# Design review: a minibinder for a Pseudomonas UTRA domain-containing protein

The target is a UTRA domain-containing protein from Pseudomonas.

Target sequence: GAAPPRPPNTPPLTPGFLQPPRPPPPPPRPPPPPGGGGPPGAWLAKRMGLEDSAPVYFLQRRRWVDERPVLIELIALDAGWCPGLLDHDLDTSLMSLLRERFGLQPTRCQLAMHPTALNAAQAEPLQLAPGSPALYLERLSYAEGQRVVEFDQEFWRPDALEIVLDAAYPGA

Starting binder: MSDEDDPDTLDVQVILYPADDEVGLKISLAAAAQQLARMGEPISAEAEVEDDGTVIIDVRMRRRRS

A model of the two together, with the target as the first chain:
Amino acid sequence: GAAPPRPPNTPPLTPGFLQPPRPPPPPPRPPPPPGGGGPPGAWLAKRMGLEDSAPVYFLQRRRWVDERPVLIELIALDAGWCPGLLDHDLDTSLMSLLRERFGLQPTRCQLAMHPTALNAAQAEPLQLAPGSPALYLERLSYAEGQRVVEFDQEFWRPDALEIVLDAAYPGA
Amino acid sequence: MSDEDDPDTLDVQVILYPADDEVGLKISLAAAAQQLARMGEPISAEAEVEDDGTVIIDVRMRRRRS
């Protein structure tokens, strides 16, 4: 293969191995309690390419700026790639932990996003009313061999990015 | 084996599904930019708009070092 990005005989911006879903994906099933493990359920198993009985770790996180929750994350990790993950301090950088302790360094990921309206379970942790607008983002992370190791779902307040950027780059 | 399997690089495909208005698109673009900045520094990017308004951006990233 050519060293430059995309040889001339390959369509440059159409990924042959990734097809975007045409409709927005359905809302995620309620996650198990944070720090838990269990089977993925049919929907998540299909998204991650796992058997319905495969072990998955579920993590839920909220990002706060001052006293305002700006986003929630629902993280699913293929436990077969990181056995014993829950024995570690998960309050630190998860990506650093996965790389340093488990040798997981994804080589490719797919980010998909669209506006949505929050259901009650999504809105409450963000201190918003059900039906409030939000940005939905999902991320699939792949290791070599096209295996999905991580599937993340995020729900962002509409003003969340503005709040995060103001906090990160004050007066710049 | 591809030279593009450099362990310091990451290939990211960003998919922006259609929004009803310009505000939704701007929020999606800003969120994508923020996510990419957390992953590392872009080396190259190519973008295409599909017939249904979906935007696909293929980005080659240099990983953020720990």

Every structure and effect on binding described here comes from computation, not experiment.

## Glu11, His12, Leu17 and Ala46

This mutant has glutamate in place of Asp11, histidine in place of Val12, leucine in place of Tyr17 and alanine in place of Glu46. In the parent, here the starting binder, Asp11 in the first strand pairs backbones with target Thr107 and Cys109, and Val12 rests against that cysteine. Tyr17, just past the strand, touches target Pro20, Pro21 and His114 and pairs backbones with target Met113. Glu46 has no lasting contact.

Versus the parent, the mutant is predicted to be much the weaker binder. It cannot be placed reliably. A polar histidine at a packing position or the loss of the tyrosine ring could be responsible.

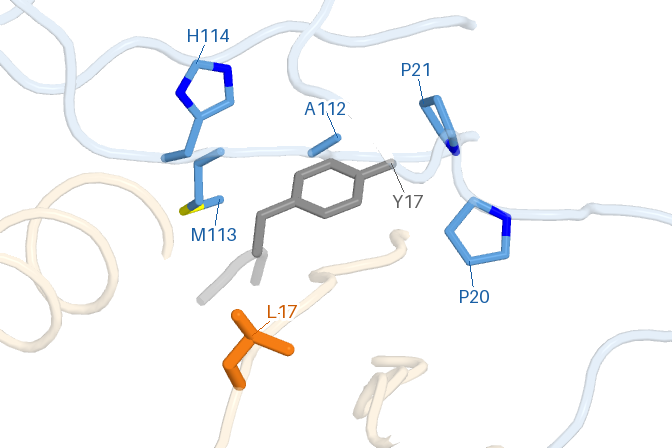
Leucine (orange) in place of Tyr17 (gray), overlaid on the parent's pose, with target Pro20, Pro21, Ala112, Met113 and His114 (blue). These views use one predicted model apiece and draw its polar contacts as dashes; a bond that most other predictions lack is treated as absent in the text.

## Phe4, Phe17, Tyr46 and Tyr47

Phenylalanine goes in place of Glu4 and Tyr17, and tyrosine in place of Glu46 and Ala47. Of these, only Tyr17 consistently touches the target.

Where these changes are made, predicted affinity is preserved, and the parent stays. In a shifted pose, Phe17 keeps the contacts with target His114 and Met113 and meets target Pro24. Binder Tyr46 and Asp58 reach target Leu13 and Phe17, respectively. The hydroxyl of Tyr17 seems dispensable, although the new contacts could mask a cost.

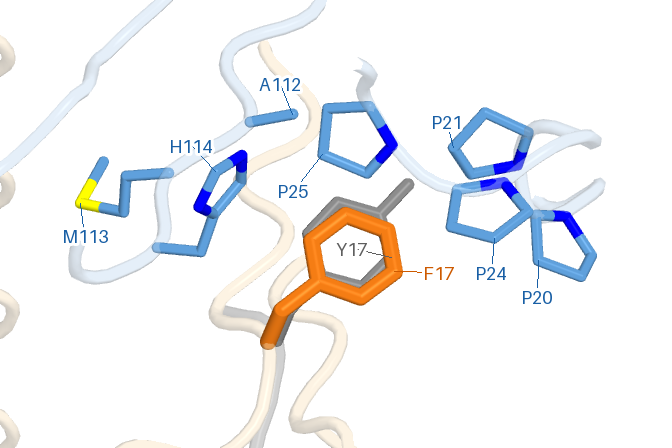
Phenylalanine in place of Tyr17, with target residues including Pro24, Met113 and His114.

## Ala28

Alanine goes in place of Ser28, a helix residue lying against target Met113.

The predicted effect is that binding gets weaker. No dependable pose emerges. The hydroxyl may matter, but the parent's contacts do not show why.

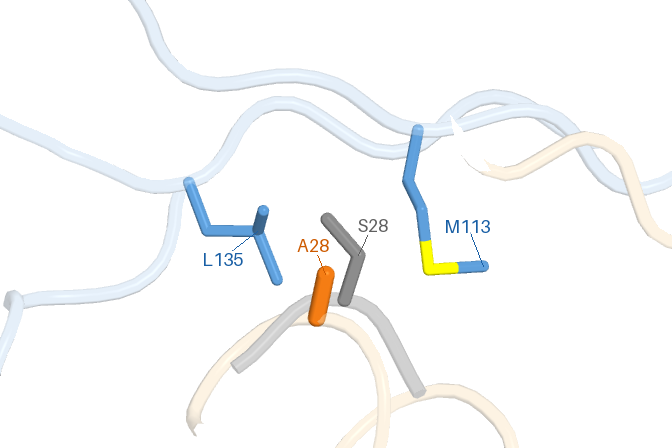
Alanine in place of Ser28, with target Met113 and Leu135.

## Ile12, Thr17, Ser34 and Tyr47

This mutant has isoleucine in place of Val12, threonine in place of Tyr17, serine in place of Gln34 and tyrosine in place of Ala47. The first three old residues touch target Cys109, His114 and Trp156, respectively.

Given these changes, the mutant is expected to fall far short of the parent in binding. Its placement is uncertain. Shorter side chains at binder positions 17 and 34 plausibly give up packing, but neither change is isolated here.

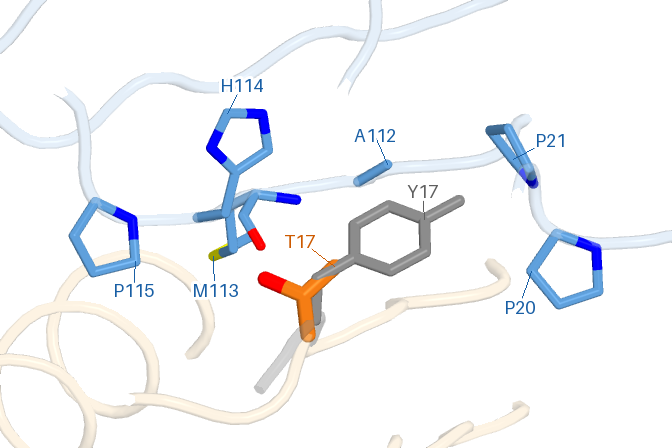
Threonine in place of Tyr17, overlaid on the parent's pose, with target residues including Pro20, Pro21 and His114.

## Gly31

Glycine goes in place of Ala31, a helix residue that grazes target Met113, Leu135, Trp156 and Leu161.

The change appears to improve modelled binding greatly, and this mutant becomes the parent. The pose shifts, with Gly31 still brushing all of those residues except the tryptophan. Binder Val14, Ser28 and Ser66 lose their respective contacts with target Leu111, Met113 and Arg99. Glycine usually destabilizes a helix, but removing the methyl group may let this one settle better against a hydrophobic surface. The contacts alone do not explain the gain.

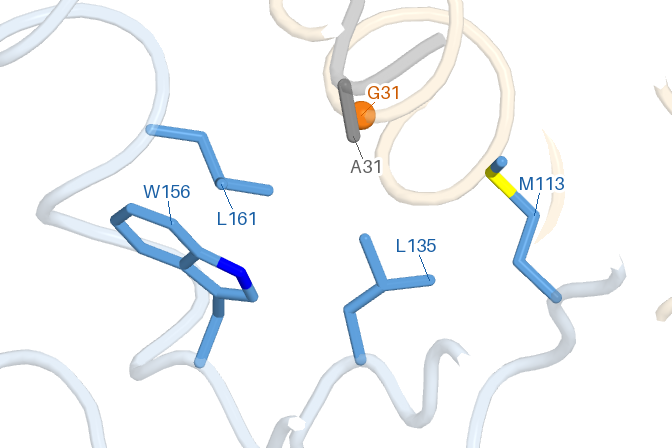
Glycine in place of Ala31, with target Met113, Leu135, Trp156 and Leu161.

## Lys16

Lysine goes in place of Leu16, which sits in the first strand against target Met113.

The predicted consequence is greatly weakened binding. There is no trustworthy pose, but burying a charge beside the methionine would probably be costly.

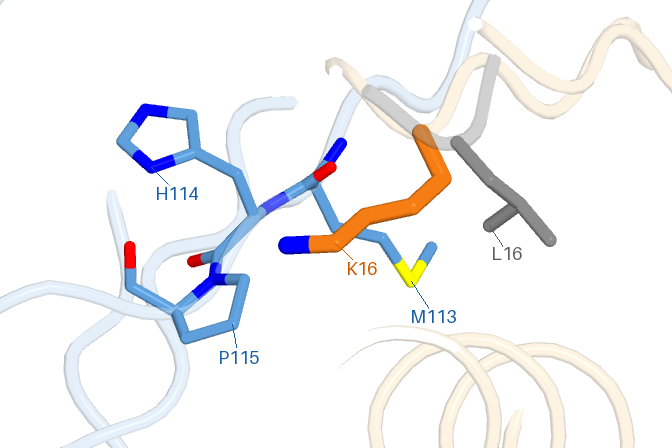
Lysine in place of Leu16, overlaid on the parent's pose, with target Met113, His114 and Pro115.

## Ile9, Pro19, Ala27 and Val35

The changes are isoleucine in place of Thr9, proline in place of Ala19, alanine in place of Ile27 and valine in place of Gln35. Thr9 grazes target Thr107, Ala19 meets target Pro115, and Ile27 covers target Leu135 and Pro158. Gln35 touches target Leu137 and hydrogen-bonds to target Arg139.

Versus the parent, this is predicted to be a far weaker binder. Ile9 and Pro19 keep the old contacts, but Ala27 hardly reaches target Leu135, and Val35 meets target Leu111 and Leu137 without the hydrogen bond. The shifted pose also brings binder Arg38 near target Arg139. Lost packing, the missing bond and charge repulsion may all contribute.

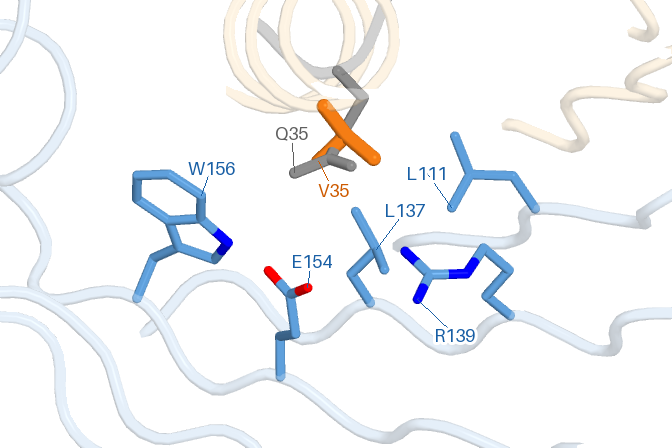
Valine in place of Gln35, with target Leu111, Leu137, Arg139, Glu154 and Trp156.

## Glu13

Glutamate goes in place of Gln13, which touches target Leu18, pairs backbones with target Cys109 and Leu111, and hydrogen-bonds to target Gln110.

With this change, computed affinity is preserved, and the parent stays. Glu13 loses the Leu18 contact, while binder Asp52 gains one with target Pro21. The hydrogen bonds all survive, probably because glutamate matches glutamine's shape and remains an acceptor.

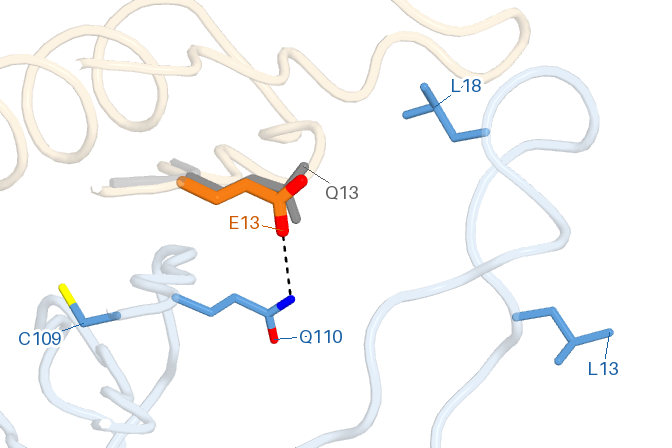
Glutamate in place of Gln13, with target Leu13, Leu18, Cys109 and Gln110.

## Gly11, Val38, Gly50 and Phe56

Glycine goes in place of Asp11 and Glu50, valine in place of Arg38 and phenylalanine in place of Ile56. Asp11 pairs with the target strand, Arg38 lies near the like charge of target Arg63, Ile56 skims target Leu18, and Glu50 has no regular partner.

The expected effect is that binding gets neither stronger nor weaker, and the parent stays. Gly11 keeps the backbone bonds, suggesting that this position needs no side chain. The other new residues make no lasting contact, while binder Ala37 reaches target Tyr169.

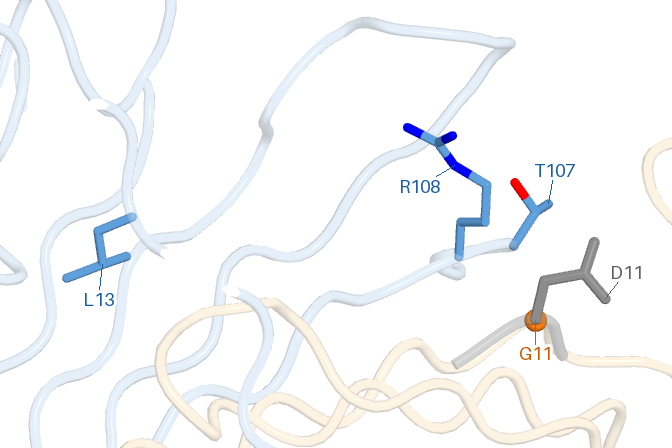
Glycine in place of Asp11, with target Leu13, Thr107 and Arg108.

## Thr32, Lys38, Lys48 and Val56

This mutant has threonine in place of Ala32, lysine in place of Arg38 and Glu48, and valine in place of Ile56. Only Ala32 packs firmly against the target, at Met113.

Given these changes, binding is expected to fall far below the parent's. The pose is unresolved. A branched threonine may crowd the methionine or strain the helix, though the other changes could share the blame.

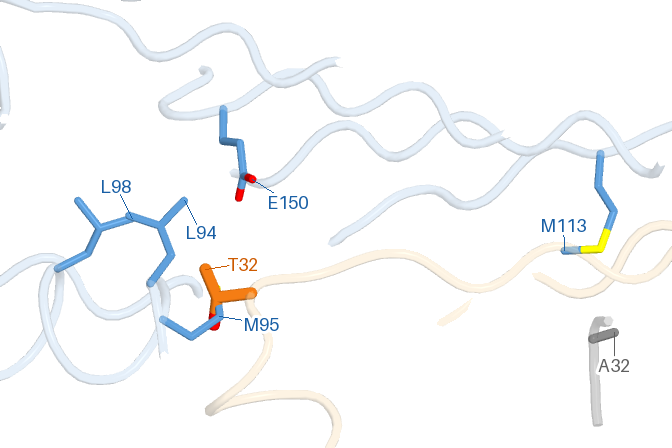
Threonine in place of Ala32, overlaid on the parent's pose, with target Leu94, Met95, Leu98, Met113 and Glu150.

## Thr17

Threonine goes in place of Tyr17, which in this parent touches target Arg22, Pro23, Ala112 and His114 and pairs backbones with target Met113.

The change appears to impair modelled binding severely. No reliable pose results. Both leucine and threonine here occur in much poorer mutants, while phenylalanine occurs in a neutral one, so the aromatic ring probably supplies important packing.

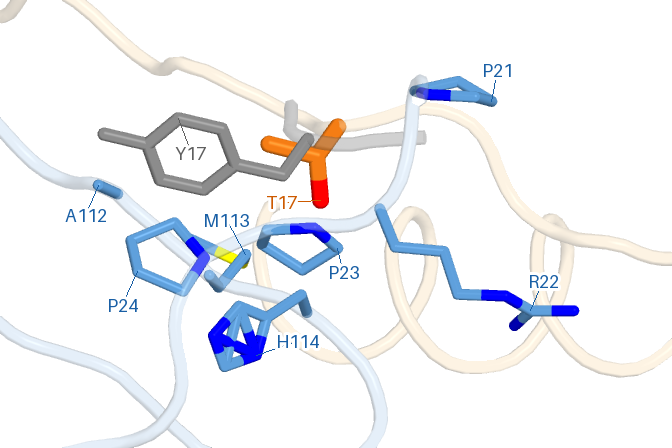
Threonine in place of Tyr17, with target residues including Arg22, Pro23, Ala112 and His114.

## Ile7, Glu13, Phe16 and Met63

The binder takes isoleucine in place of Pro7, glutamate in place of Gln13, phenylalanine in place of Leu16 and methionine in place of its own Arg63. Pro7 grazes target Gln105, Gln13 bonds to the target strand, Leu16 meets target Met113, and binder Arg63 hydrogen-bonds to the backbone of target Pro106.

The computed consequence is greatly weakened binding. The binder's position is uncertain. Since Glu13 is tolerated alone, the likelier causes are a bulky ring at position 16 or the loss of the arginine's bond.

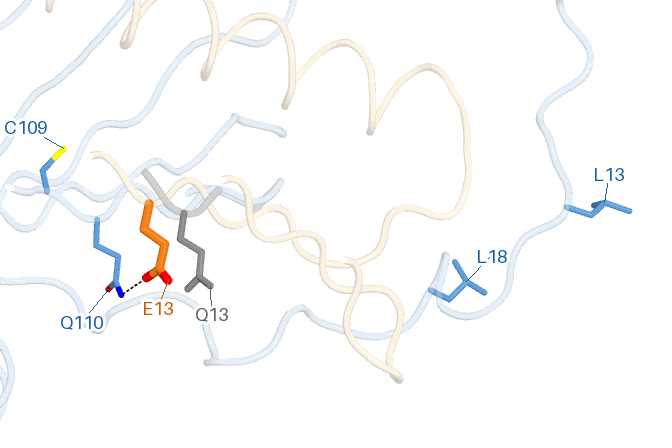
Glutamate in place of Gln13, with target Leu13, Leu18, Cys109 and Gln110.

## Ser37

Serine goes in place of Ala37, a helix residue with no consistent target contact.

Versus the parent, the mutant is predicted to be an equally good binder, and it is not carried forward. The pose shifts and binder Tyr17 loses touch with target Ala112. Ser37 finds no partner either, which may explain the indifference.

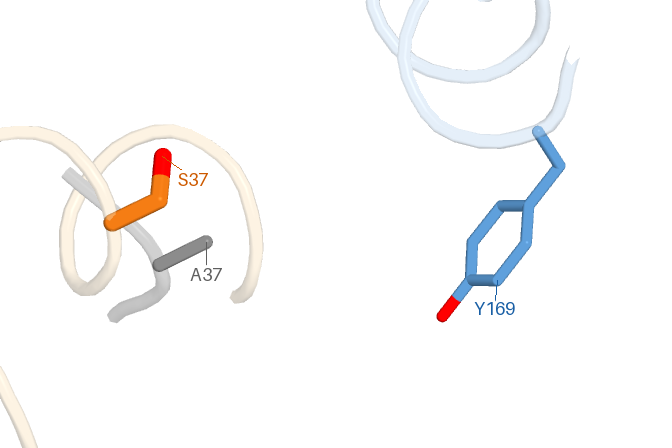
Serine in place of Ala37, with target Tyr169.

## Leu27, Arg30, Tyr34 and Ser37

The helix takes leucine in place of Ile27, arginine in place of Ala30, tyrosine in place of Gln34 and serine in place of Ala37. Ile27 touches target Leu135 and Pro158, Ala30 target Leu161, and Gln34 target Trp156. Ala37 has no steady partner.

Where these changes are made, predicted affinity climbs, and this mutant becomes the parent. In a shifted pose, Leu27 adds target Leu161 to the old contacts. Arg30 forms a salt bridge with target Glu162 and leans on target Leu165. Tyr34 covers target Trp156, Val164 and Leu165 and hydrogen-bonds to target Arg63, while Ser37 meets target Tyr169. Broader hydrophobic cover with matched polar partners probably helps, but no single change can be credited.

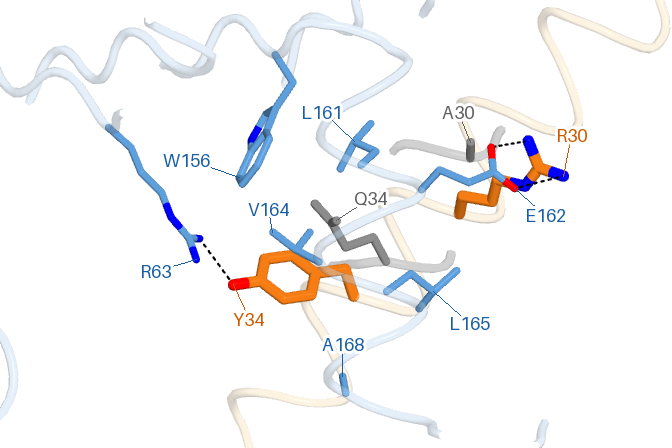
Tyrosine in place of Gln34 and arginine in place of Ala30, with target residues including Arg63, Trp156, Glu162 and Leu165.

## Gln34, Val35, Ala37 and His66

This mutant has glutamine in place of Tyr34, valine in place of Gln35, alanine in place of Ser37 and histidine in place of Ser66. Tyr34 and Ser37 make the contacts just described, Gln35 bonds to target Arg139, and Ser66 is unengaged.

The predicted effect is that binding gets weaker. The pose shifts, and Gln34 touches target Trp156, Leu161 and Val164, Val35 meets target Leu111 and Leu137, and His66 grazes target Ser96. The bonds to target Arg63 and Arg139 disappear, as does the contact with target Tyr169, and these losses together may explain the decline.

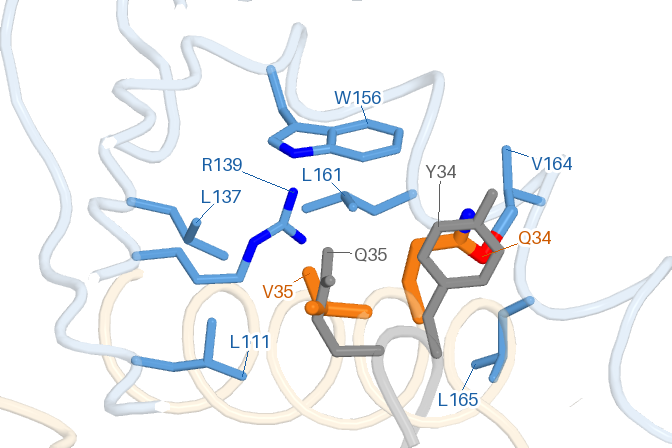
Glutamine in place of Tyr34 and valine in place of Gln35, with target residues including Leu111, Leu137, Arg139 and Trp156.

## Asn66

Asparagine goes in place of Ser66, the binder's C-terminal residue, which has no lasting target contact.

Given this change, the mutant is expected to equal the parent in binding, and the parent stays. Asn66 only brushes target Ser96, probably too lightly to matter.

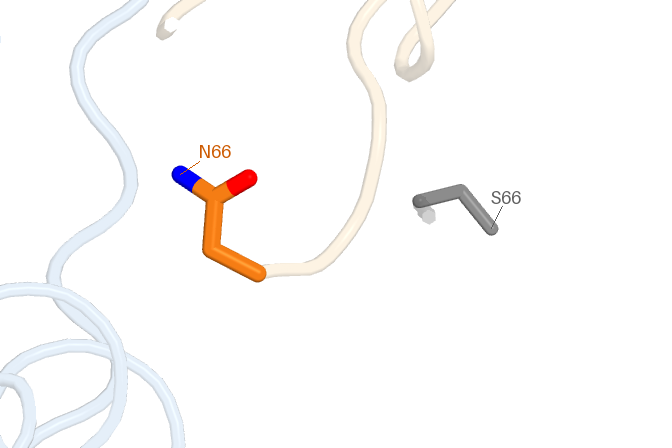
Asparagine in place of Ser66, with the parent overlaid on the mutant's pose.

## What the predictions favor

The best design carries Leu27, Arg30, Gly31, Tyr34 and Ser37. Its interface is confidently modelled, and it is predicted to bind far better than the starting binder.

Final binder: MSDEDDPDTLDVQVILYPADDEVGLKLSLRGAAYQLSRMGEPISAEAEVEDDGTVIIDVRMRRRRS

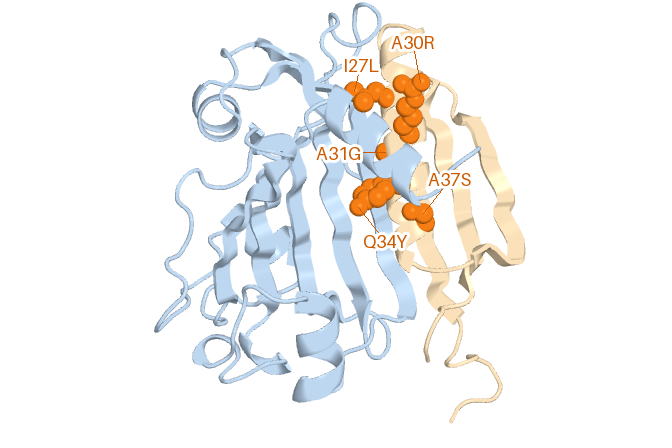
The final complex, with the target pale blue, the binder pale orange and side chains that differ from the start as orange spheres.

The predictions favor a binder strand whose backbone, at positions 11, 13, 15 and the adjoining 17, pairs with target Thr107 through Met113. Position 11 tolerates glycine and position 13 glutamate. The packing positions seem stricter, favoring leucine at 16, an aromatic ring at 17 and, less certainly, valine at 12.

On the binder's helix, glycine at 31 is the clearest single gain, and serine is preferred to alanine at 28. Evidence from combined changes supports a large aliphatic residue at 27, arginine at 30 facing target Glu162, alanine at 32, tyrosine at 34 over target Trp156, and glutamine at 35 bonded to target Arg139.

The predictions argue against lysine at binder position 16 and against losing the ring at 17. More tentatively, they disfavor added bulk around target Met113 and trading the helix's hydrogen bonds for hydrophobic contact alone.